Side chain changes in a minibinder against NADH-quinone oxidoreductase subunit C

The starting design was a 66-residue minibinder with four strands and a helix, lying against bacterial NADH-quinone oxidoreductase subunit C. Nothing was tested at the bench: all structures and effects on binding were computed predictions.

Target: MMKEDRLLNLKSKLSTFDAEFTEVNGSPAVYIDKSRIIEACRVLKEDESLKFVSLVDSVSVDRFTKKDRYEMIYNLVSIEFNERIFVKIRLDSQKPEMESLCSVWESANWYEREAYDMIGINFINHPDLRRMYMPEYFEYHPLRKDFPLMGIPDSLPLPNK

Starting design: GETVDVEDNGFRYRITREKARAADGSEEVNVYLVEIVDPDGDPEYVVILVQPSHEAALEKVKRLFQ

Computed backbone of the complex, before any changes:
């Protein structure tokens, strides 16, 4: 849980990125536009008052929306300040892609390959972006927008709307 | 795949295990498809991740969603 003065400092350091702040599990979360993500992440990692030096976890999300359907979430930790934040990036429904964060945190490598393999998000300048798994049920990237709507009756419930 | 339904803090989760093979054919892994409905009931979100168990998959999703 980040103290208020620390949160205000974080908001100040990200003020030029039009960052939208929210909360996940009591920790700050921030939406940053994909066009600004590398610059913003370098501030998060390198600023002397922030030092989010560790990317410790990430997931990709299918939001089932017509616009901005896909999202990446990165969990960042500052060891020096014992702080956690989430960085969220919404991605295009038709062509979900963003710059790879591997240039900022090497640990992004595996999570981005997982997202590519499972959901089909492309990561520009990723050093080794290729399929990791060949599951029988994932030949069609099962989270493509057309697949979940028709659903496999026993595996995925259709949304109510 | 084996499916588990969990309700926690107003969120509903359905976690289905699927099997996959490493691209080089060396091993079989478990892939978890997690369907999430938030307290407002709409929209439904889906996350797919490699985890050792239904419980591990759920805990990772809870950390990043709630």
């Amino acid at each position: 849980m980040m103290k208020e003065d620390r949160l205000l400092n974080l908001k100040s350091k990200l003020s030029t990125f039009d960052a939208e702040f929210t909360e996940v599990n009591g920790s700050p979360a921030v939406y940053i536009d994909k066009s600004r993500i590398i610059e913003a992440c370098r501030v998060l990692k390198e600023d002397e008052s922030l030092k989010f030096v560790s990317l410790v976890d990430s997931v990709s999300v299918d939001r089932f929306t017509k616009k901005d359907r896909y999202e990446m979430i990165y969990n960042l930790v500052s060891i020096e300040f014992n702080e956690r934040i989430f960085v969220k990036i919404r991605l295009d429904s038709q062509k979900p892609e963003m710059e790879s964060l591997c240039s900022v945190w090497e640990s992004a490598n595996w999570y981005e390959r997982e997202a590519y393999d499972m959901i089909g998000i492309n990561f520009i300048n990723h050093p080794d972006l290729r399929r990791m798994y060949m599951p029988e049920y994932f030949e069609y990237h099962p989270l493509r927008k057309d697949f979940p709507l028709m659903g496999i009756p026993d595996s995925l419930p259709l949304p109510n709307k | 795949g084996e499916t588990v339904d969990v309700e926690d803090n107003g969120f509903r989760y359905r976690i289905t295990r699927e099997k996959a093979r490493a691209a080089d054919g060396s091993e079989e892994v478990n892939v978890y498809l997690v369907e999430i409905v938030d307290p407002d009931g709409d929209p439904e979100y889906v996350v797919i991740l490699v985890q050792p168990s239904h419980e591990a998959a759920l805990e990772k999703v809870k950390r990043l969603f709630q």

The binder's second strand and the following loop formed backbone hydrogen bonds with target Met134 and Met132. Its fourth strand paired with target Asp62 and laid side chains on target Val59, Val61 and Met118. From the binder's helix, Lys60 and Arg63 made salt bridges to target Asp57, while Leu64 rested on target Val59 and Phe86. Each mutant was built from the best design so far, and its mutations were kept only if the prediction improved.

The first mutant carried Leu33Gly: probably a far worse binder. Leu33, on the binder's third strand, had leaned on target Leu156. Glycine held no stable contact, the binder shifted, and its Val47 left target Val61. Glycine is also a poor strand former, so the cost may have come partly from a loosened sheet.

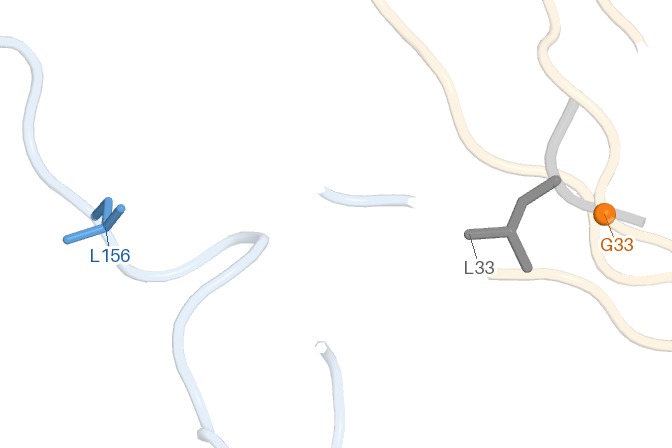
Leu33Gly is shown beside target Leu156, with the old side chain gray, the new one orange and the target blue. The close-ups each come from a single predicted structure, whose polar contacts are dashed; some don't hold up in repeat predictions, and the text doesn't count them.

Swapped into the starting design, Glu18Tyr, Ala22Glu and Tyr45Trp were predicted to impair binding severely. Binder Glu18 had touched target Phe138, Ala22 had grazed target Met132 and Tyr133, and Tyr45 had covered target Val61 and Arg63. The mutant could not be placed reliably on the target, leaving no new contacts to explain the loss.

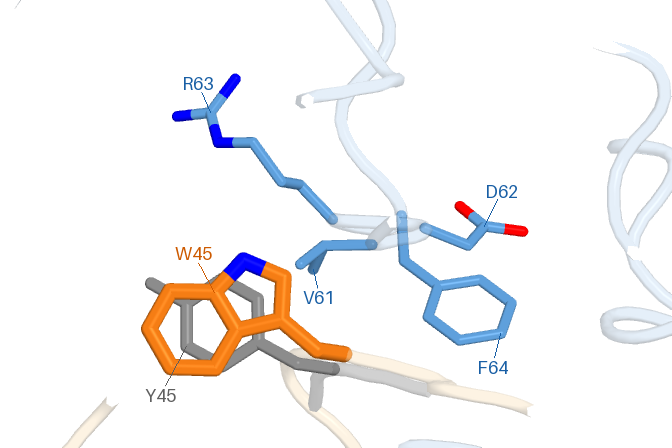
Tyr45Trp is overlaid on the earlier design's pose, near target Val61, Arg63 and Phe64.

For this binder, Arg21Ile, Ala23Tyr and Glu44Trp were together predicted to be about neutral. Binder residue 21 gave up a salt bridge to target Glu136 but kept its backbone bond to Met134. In a shifted pose, the new Tyr23 spread over target Arg131 through Met134, and Trp44 met target Phe64. Gains and losses may have cancelled.

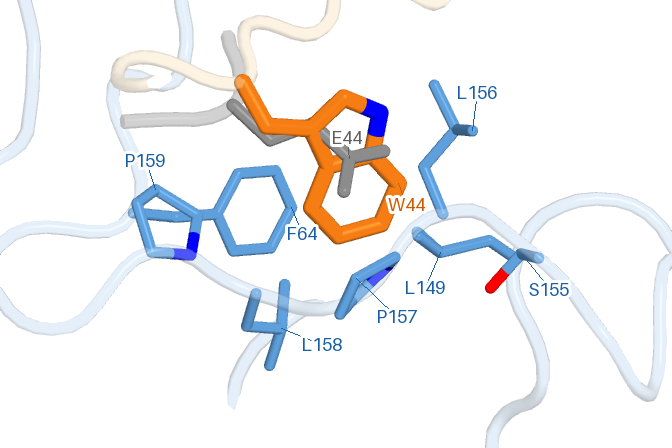
Glu44Trp is shown with target Phe64, Leu149 and Leu156.

Bearing Asp42Trp, Glu44Phe and Gln66Tyr, the binder was expected to bind less strongly. The two fourth-strand acids had made little contact, whereas Trp42 reached target Pro159 and Lys161, and Phe44 settled among target Phe64 and several leucines. Tyr66 kept the backbone bond to target Asn25, but binder Lys60 lost its hydrogen bond to target Ser58. More hydrophobic contact did not ensure a better prediction.

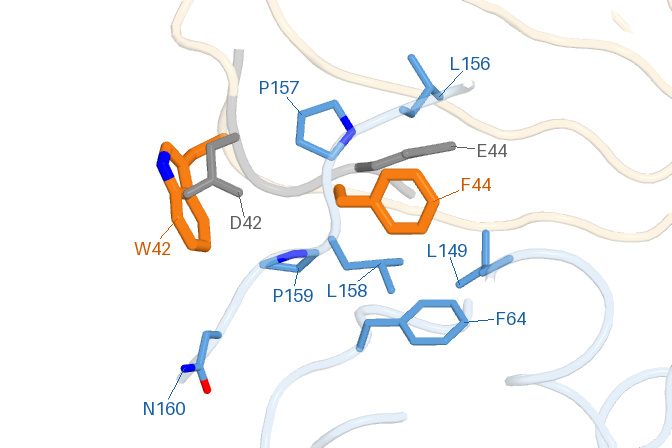
Glu44Phe and Asp42Trp appear with target Phe64, Leu149, Leu156 and Pro159.

Against the starting design, Leu64Phe was predicted to give a far better binder, and it was kept. On the binder's helix, the ring retained leucine's contacts with target Val59 and Phe86 and added Asp57, Ser58, Ile73 and Asn75. A broad, flat side chain probably covered this face of the target's sheet more completely.

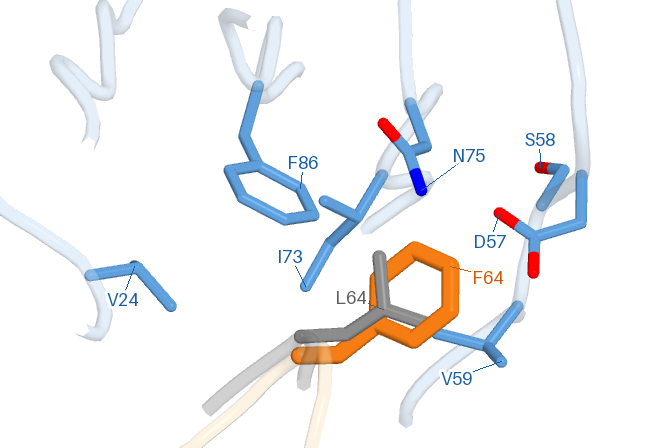
Leu64Phe is shown among target Val59, Ile73, Asn75 and Phe86.

Next came Phe64Met: probably a worse binder than the best design so far. Methionine reached most of the same target residues, though not Asp57. Like leucine, it is hydrophobic but lacks a rigid ring, which suggested that shape mattered at this site.

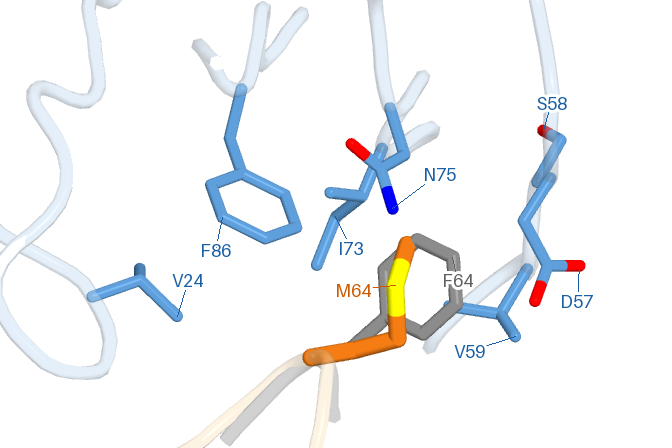
Phe64Met is shown among target Asp57, Val59, Ile73 and Phe86.

Introduced into the best design so far, Arg21Tyr, Leu33Arg and Glu44Tyr hardly altered predicted binding, although the pose moved. Tyr21 kept the backbone bond to target Met134 without the salt bridge, and Tyr44 only brushed the target. Arg33 lost the leucine's contact, here with target Phe147, hinting that the earlier glycine had cost more than a contact.

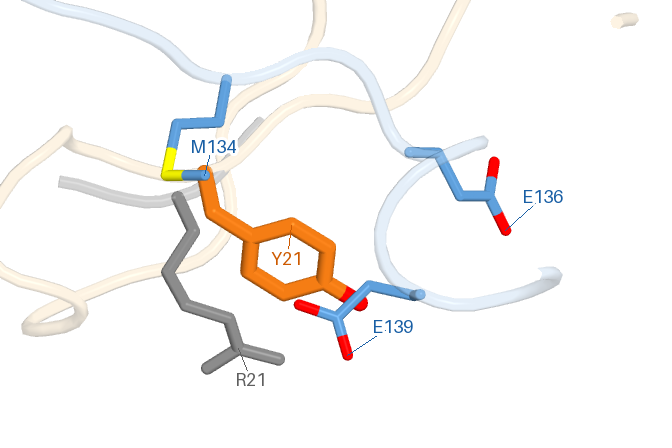
Arg21Tyr appears beside target Met134, Glu136 and Glu139.

For this binder, Glu18Leu was modelled as neutral. On the second strand, glutamate had only skimmed target Phe138, and leucine only skimmed target Met150. Trading one marginal contact for another apparently mattered little.

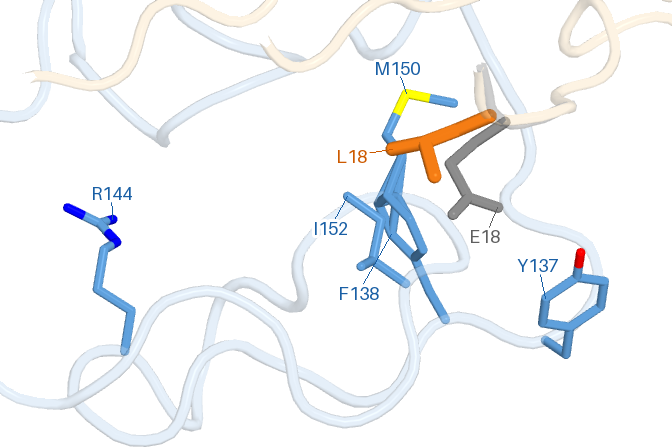
Glu18Leu is shown near target Phe138 and Met150.

With Asp5Trp, Ala22Tyr and Glu35Ile, the binder was predicted to hold the target less strongly. Binder position 5 stayed out of contact and position 35 stayed peripheral, while Tyr22 pressed against target Trp110 and Tyr133, where alanine had made little contact. These contacts did not explain the decline.

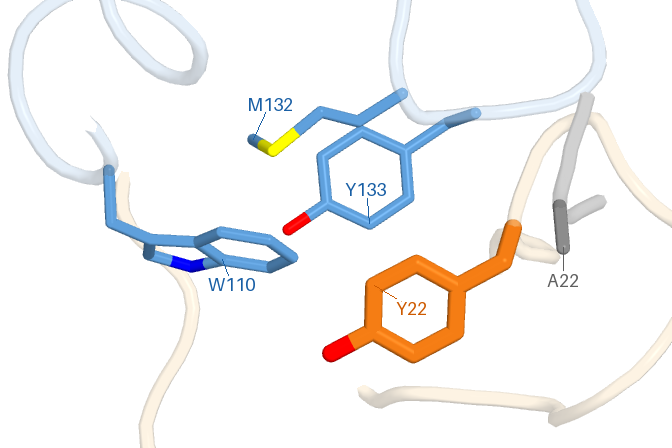
Ala22Tyr appears with target Trp110, Met132 and Tyr133.

Against the best design so far, Glu44Tyr, Val47Pro and Ile48Leu were predicted to make a better binder, and all three were carried forward with Leu64Phe. The fourth strand settled differently, with binder Tyr45 replacing Val46 as the backbone partner of target Asp62. Tyr44 now lay on target Val61 and Arg63, and binder Pro43 on target Phe64 and Pro159. Binder residue 47 moved from target Val59 to Met118 and Ile119, while residue 48 left Met118 and scarcely met the target. Proline lacks a backbone amide hydrogen and may have encouraged the new pairing, but no mutant isolated its effect.

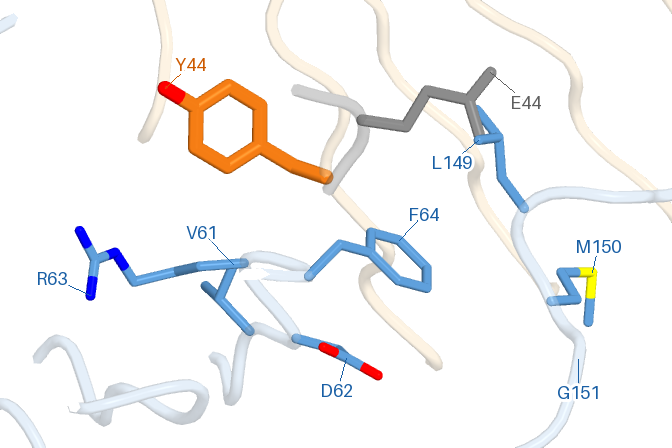
Glu44Tyr is shown with target Val61, Asp62, Arg63 and Phe64.

The next mutant carried Val29Ile: probably a neutral change. Both branched side chains rested on target Tyr133 from the third strand. The salt bridge from binder Arg21 to target Glu136 disappeared, but so did a like-charge approach to that glutamate by binder Glu28, perhaps in compensation.

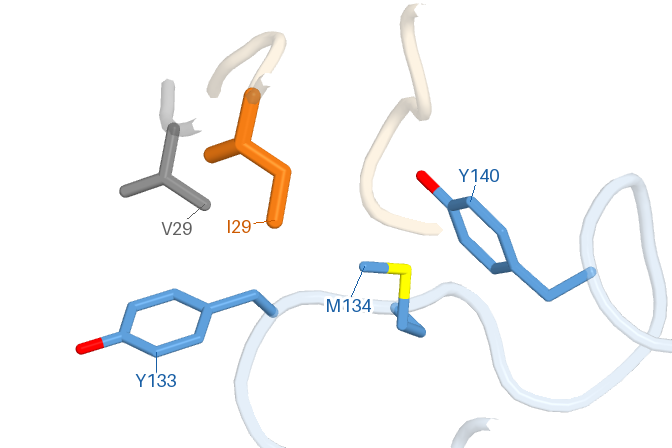
Val29Ile appears beside target Tyr133, Met134 and Tyr140.

Swapped into the best design so far, Leu48Tyr greatly impaired predicted binding. Leucine had lightly touched target Val59 and Glu114, whereas tyrosine lay against target Met118, Pro135 and Leu143. Meanwhile binder Val46 lost target Val61, and binder Leu49 lost target Trp110. The large ring seemed to gain its contacts at its neighbours' expense.

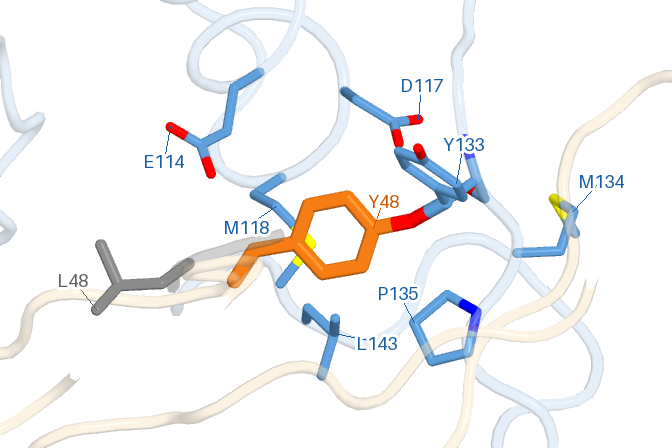
Leu48Tyr is shown among target Glu114, Met118, Pro135 and Leu143.

For this binder, Lys19Tyr, Tyr45Ile and Leu48Lys were predicted to hinder binding severely. Tyr19 found no lasting contact, Ile45 kept the backbone bond to target Asp62, and Lys48 brought a charged side chain against hydrophobic target Met118. The binder shifted, and its second strand lost contacts with target Met134, Pro135 and Phe138. Lysine was a plausible cause, though it was not tried alone.

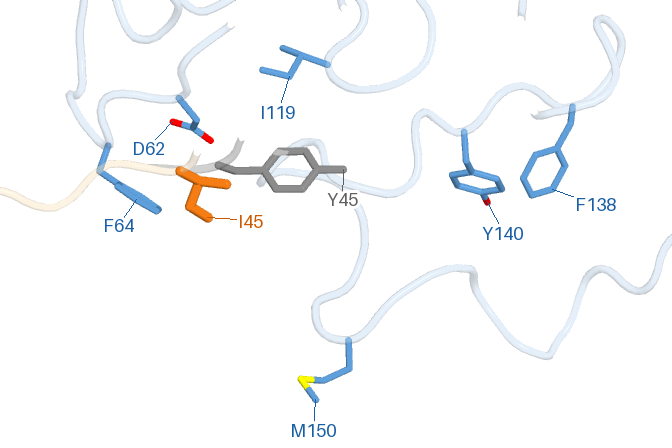
Tyr45Ile appears with target Asp62 and Phe64.

Bearing Thr3Val, the binder was expected to bind with about the same strength. Neither side chain engaged the target from this first-strand position, which fitted the lack of effect.

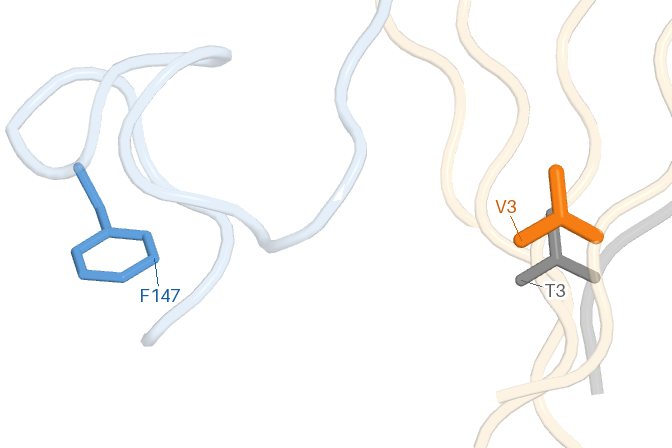
Thr3Val is shown with target Phe147.

Compared with the best design so far, Glu27Arg, Lys60Tyr and Arg63Leu were predicted to leave a poorer binder. Binder residue 27 lost its hydrogen bond to target Tyr133. On the helix, Tyr60 preserved lysine's contacts, but Leu63 exchanged the salt bridge to target Asp57 for contact with Phe86. Removing both positive charges beside that aspartate may have contributed.

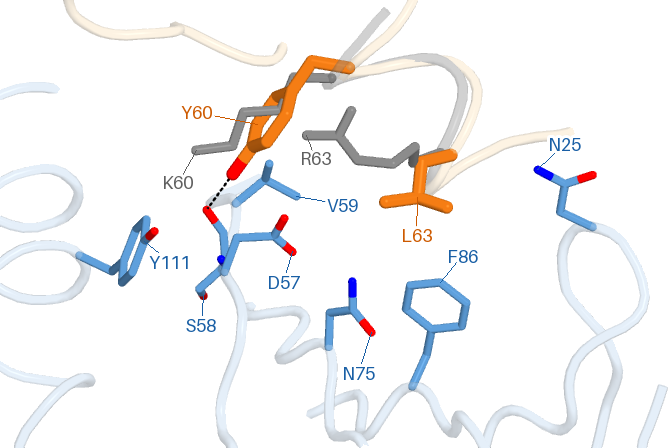
Lys60Tyr and Arg63Leu appear with target Asp57, Ser58, Val59 and Phe86.

Then came Leu33Glu, Tyr44Ile and Pro47Val: probably a worse binder. Glu33 lost a faint contact with target Met118, and Ile44 left target Val61 and Arg63 for a backbone hydrogen bond to Lys161. Val47 returned to target Val59, and binder Val46 again paired with target Asp62. The strand had slipped back, suggesting that Tyr44, Pro47 or both had supported its newer placement.

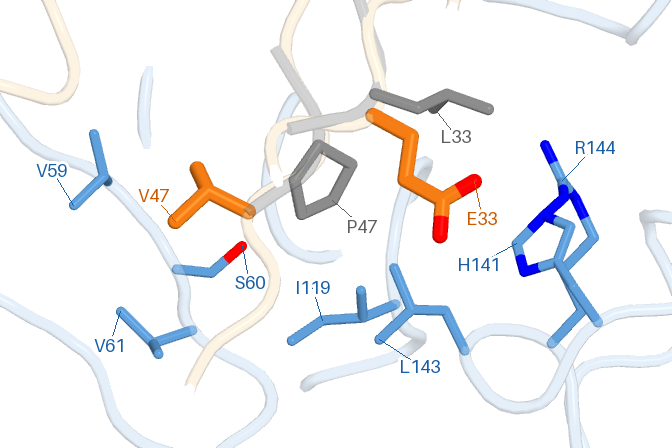
Pro47Val and Leu33Glu are shown with target Val59, Val61, Ile119 and Leu143.

Placed in the best design so far, Arg14Tyr, Glu18Asp and Val29Leu left computed binding about the same. Tyr14 merely grazed target Leu143, while the conservative Asp18 and Leu29 maintained contact with target Phe138 and Tyr133, respectively.

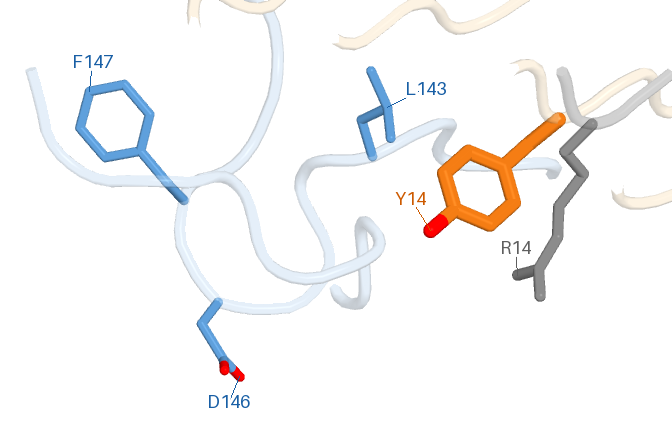
Arg14Tyr appears near target Leu143, Asp146 and Phe147.

For this binder, Arg21Phe, Glu35Lys and Leu48Tyr were predicted to hinder binding greatly. Phe21 kept the backbone bond to target Met134 but not the salt bridge, and Lys35 made no stable contact. Tyr48 again met target Met118, while binder Pro43, Val46 and Pro47 lost target Phe64, Val61 and Met118, respectively. Since Leu48Tyr alone had been very costly, it was the likeliest cause.

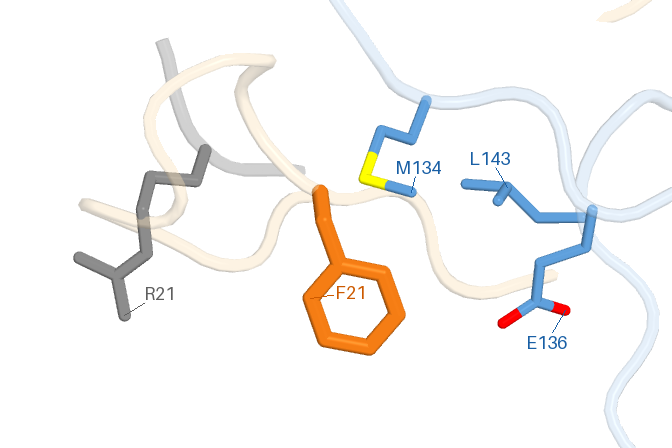
Arg21Phe is shown beside target Met134, Glu136 and Leu143.

The best design overall combined Glu44Tyr, Val47Pro, Ile48Leu and Leu64Phe. It was predicted to bind far better than the starting design, and its interface was modelled with confidence.

Final design: GETVDVEDNGFRYRITREKARAADGSEEVNVYLVEIVDPDGDPYYVPLLVQPSHEAALEKVKRFFQ

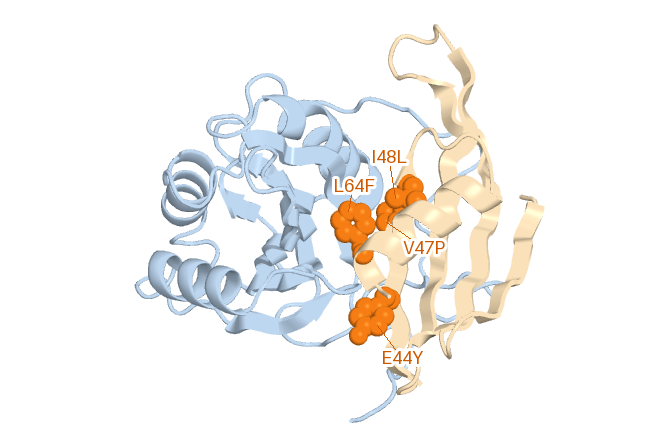
The final complex is shown with the target pale blue, the binder pale orange and the mutated side chains as orange spheres.

On the binder's helix, the predictions favored phenylalanine at position 64, over leucine or methionine, to cover target Val59, Ile73 and Phe86. Less directly, they supported keeping binder Lys60 and Arg63 beside target Asp57, and Glu27 bonded to target Tyr133. On the fourth strand they favored Tyr44, Pro47 and Leu48 as a set, with binder Tyr45 paired to the backbone of target Asp62, and hydrophobic Val46 and Leu49 against target Val61 and Trp110. Binder positions 21 and 23 held the target's Met132 to Met134 loop through the backbone and appeared to accept different side chains, as did positions 3, 18 and 29 within the range tried.

The predictions disfavored glycine at binder position 33, and tyrosine or possibly lysine at position 48. They gave no consistent reward for extra aromatic rings around the edge of the interface, and the tyrosine at 48 suggested avoiding any side chain that gains contacts by pulling the rest of the fourth strand off the target.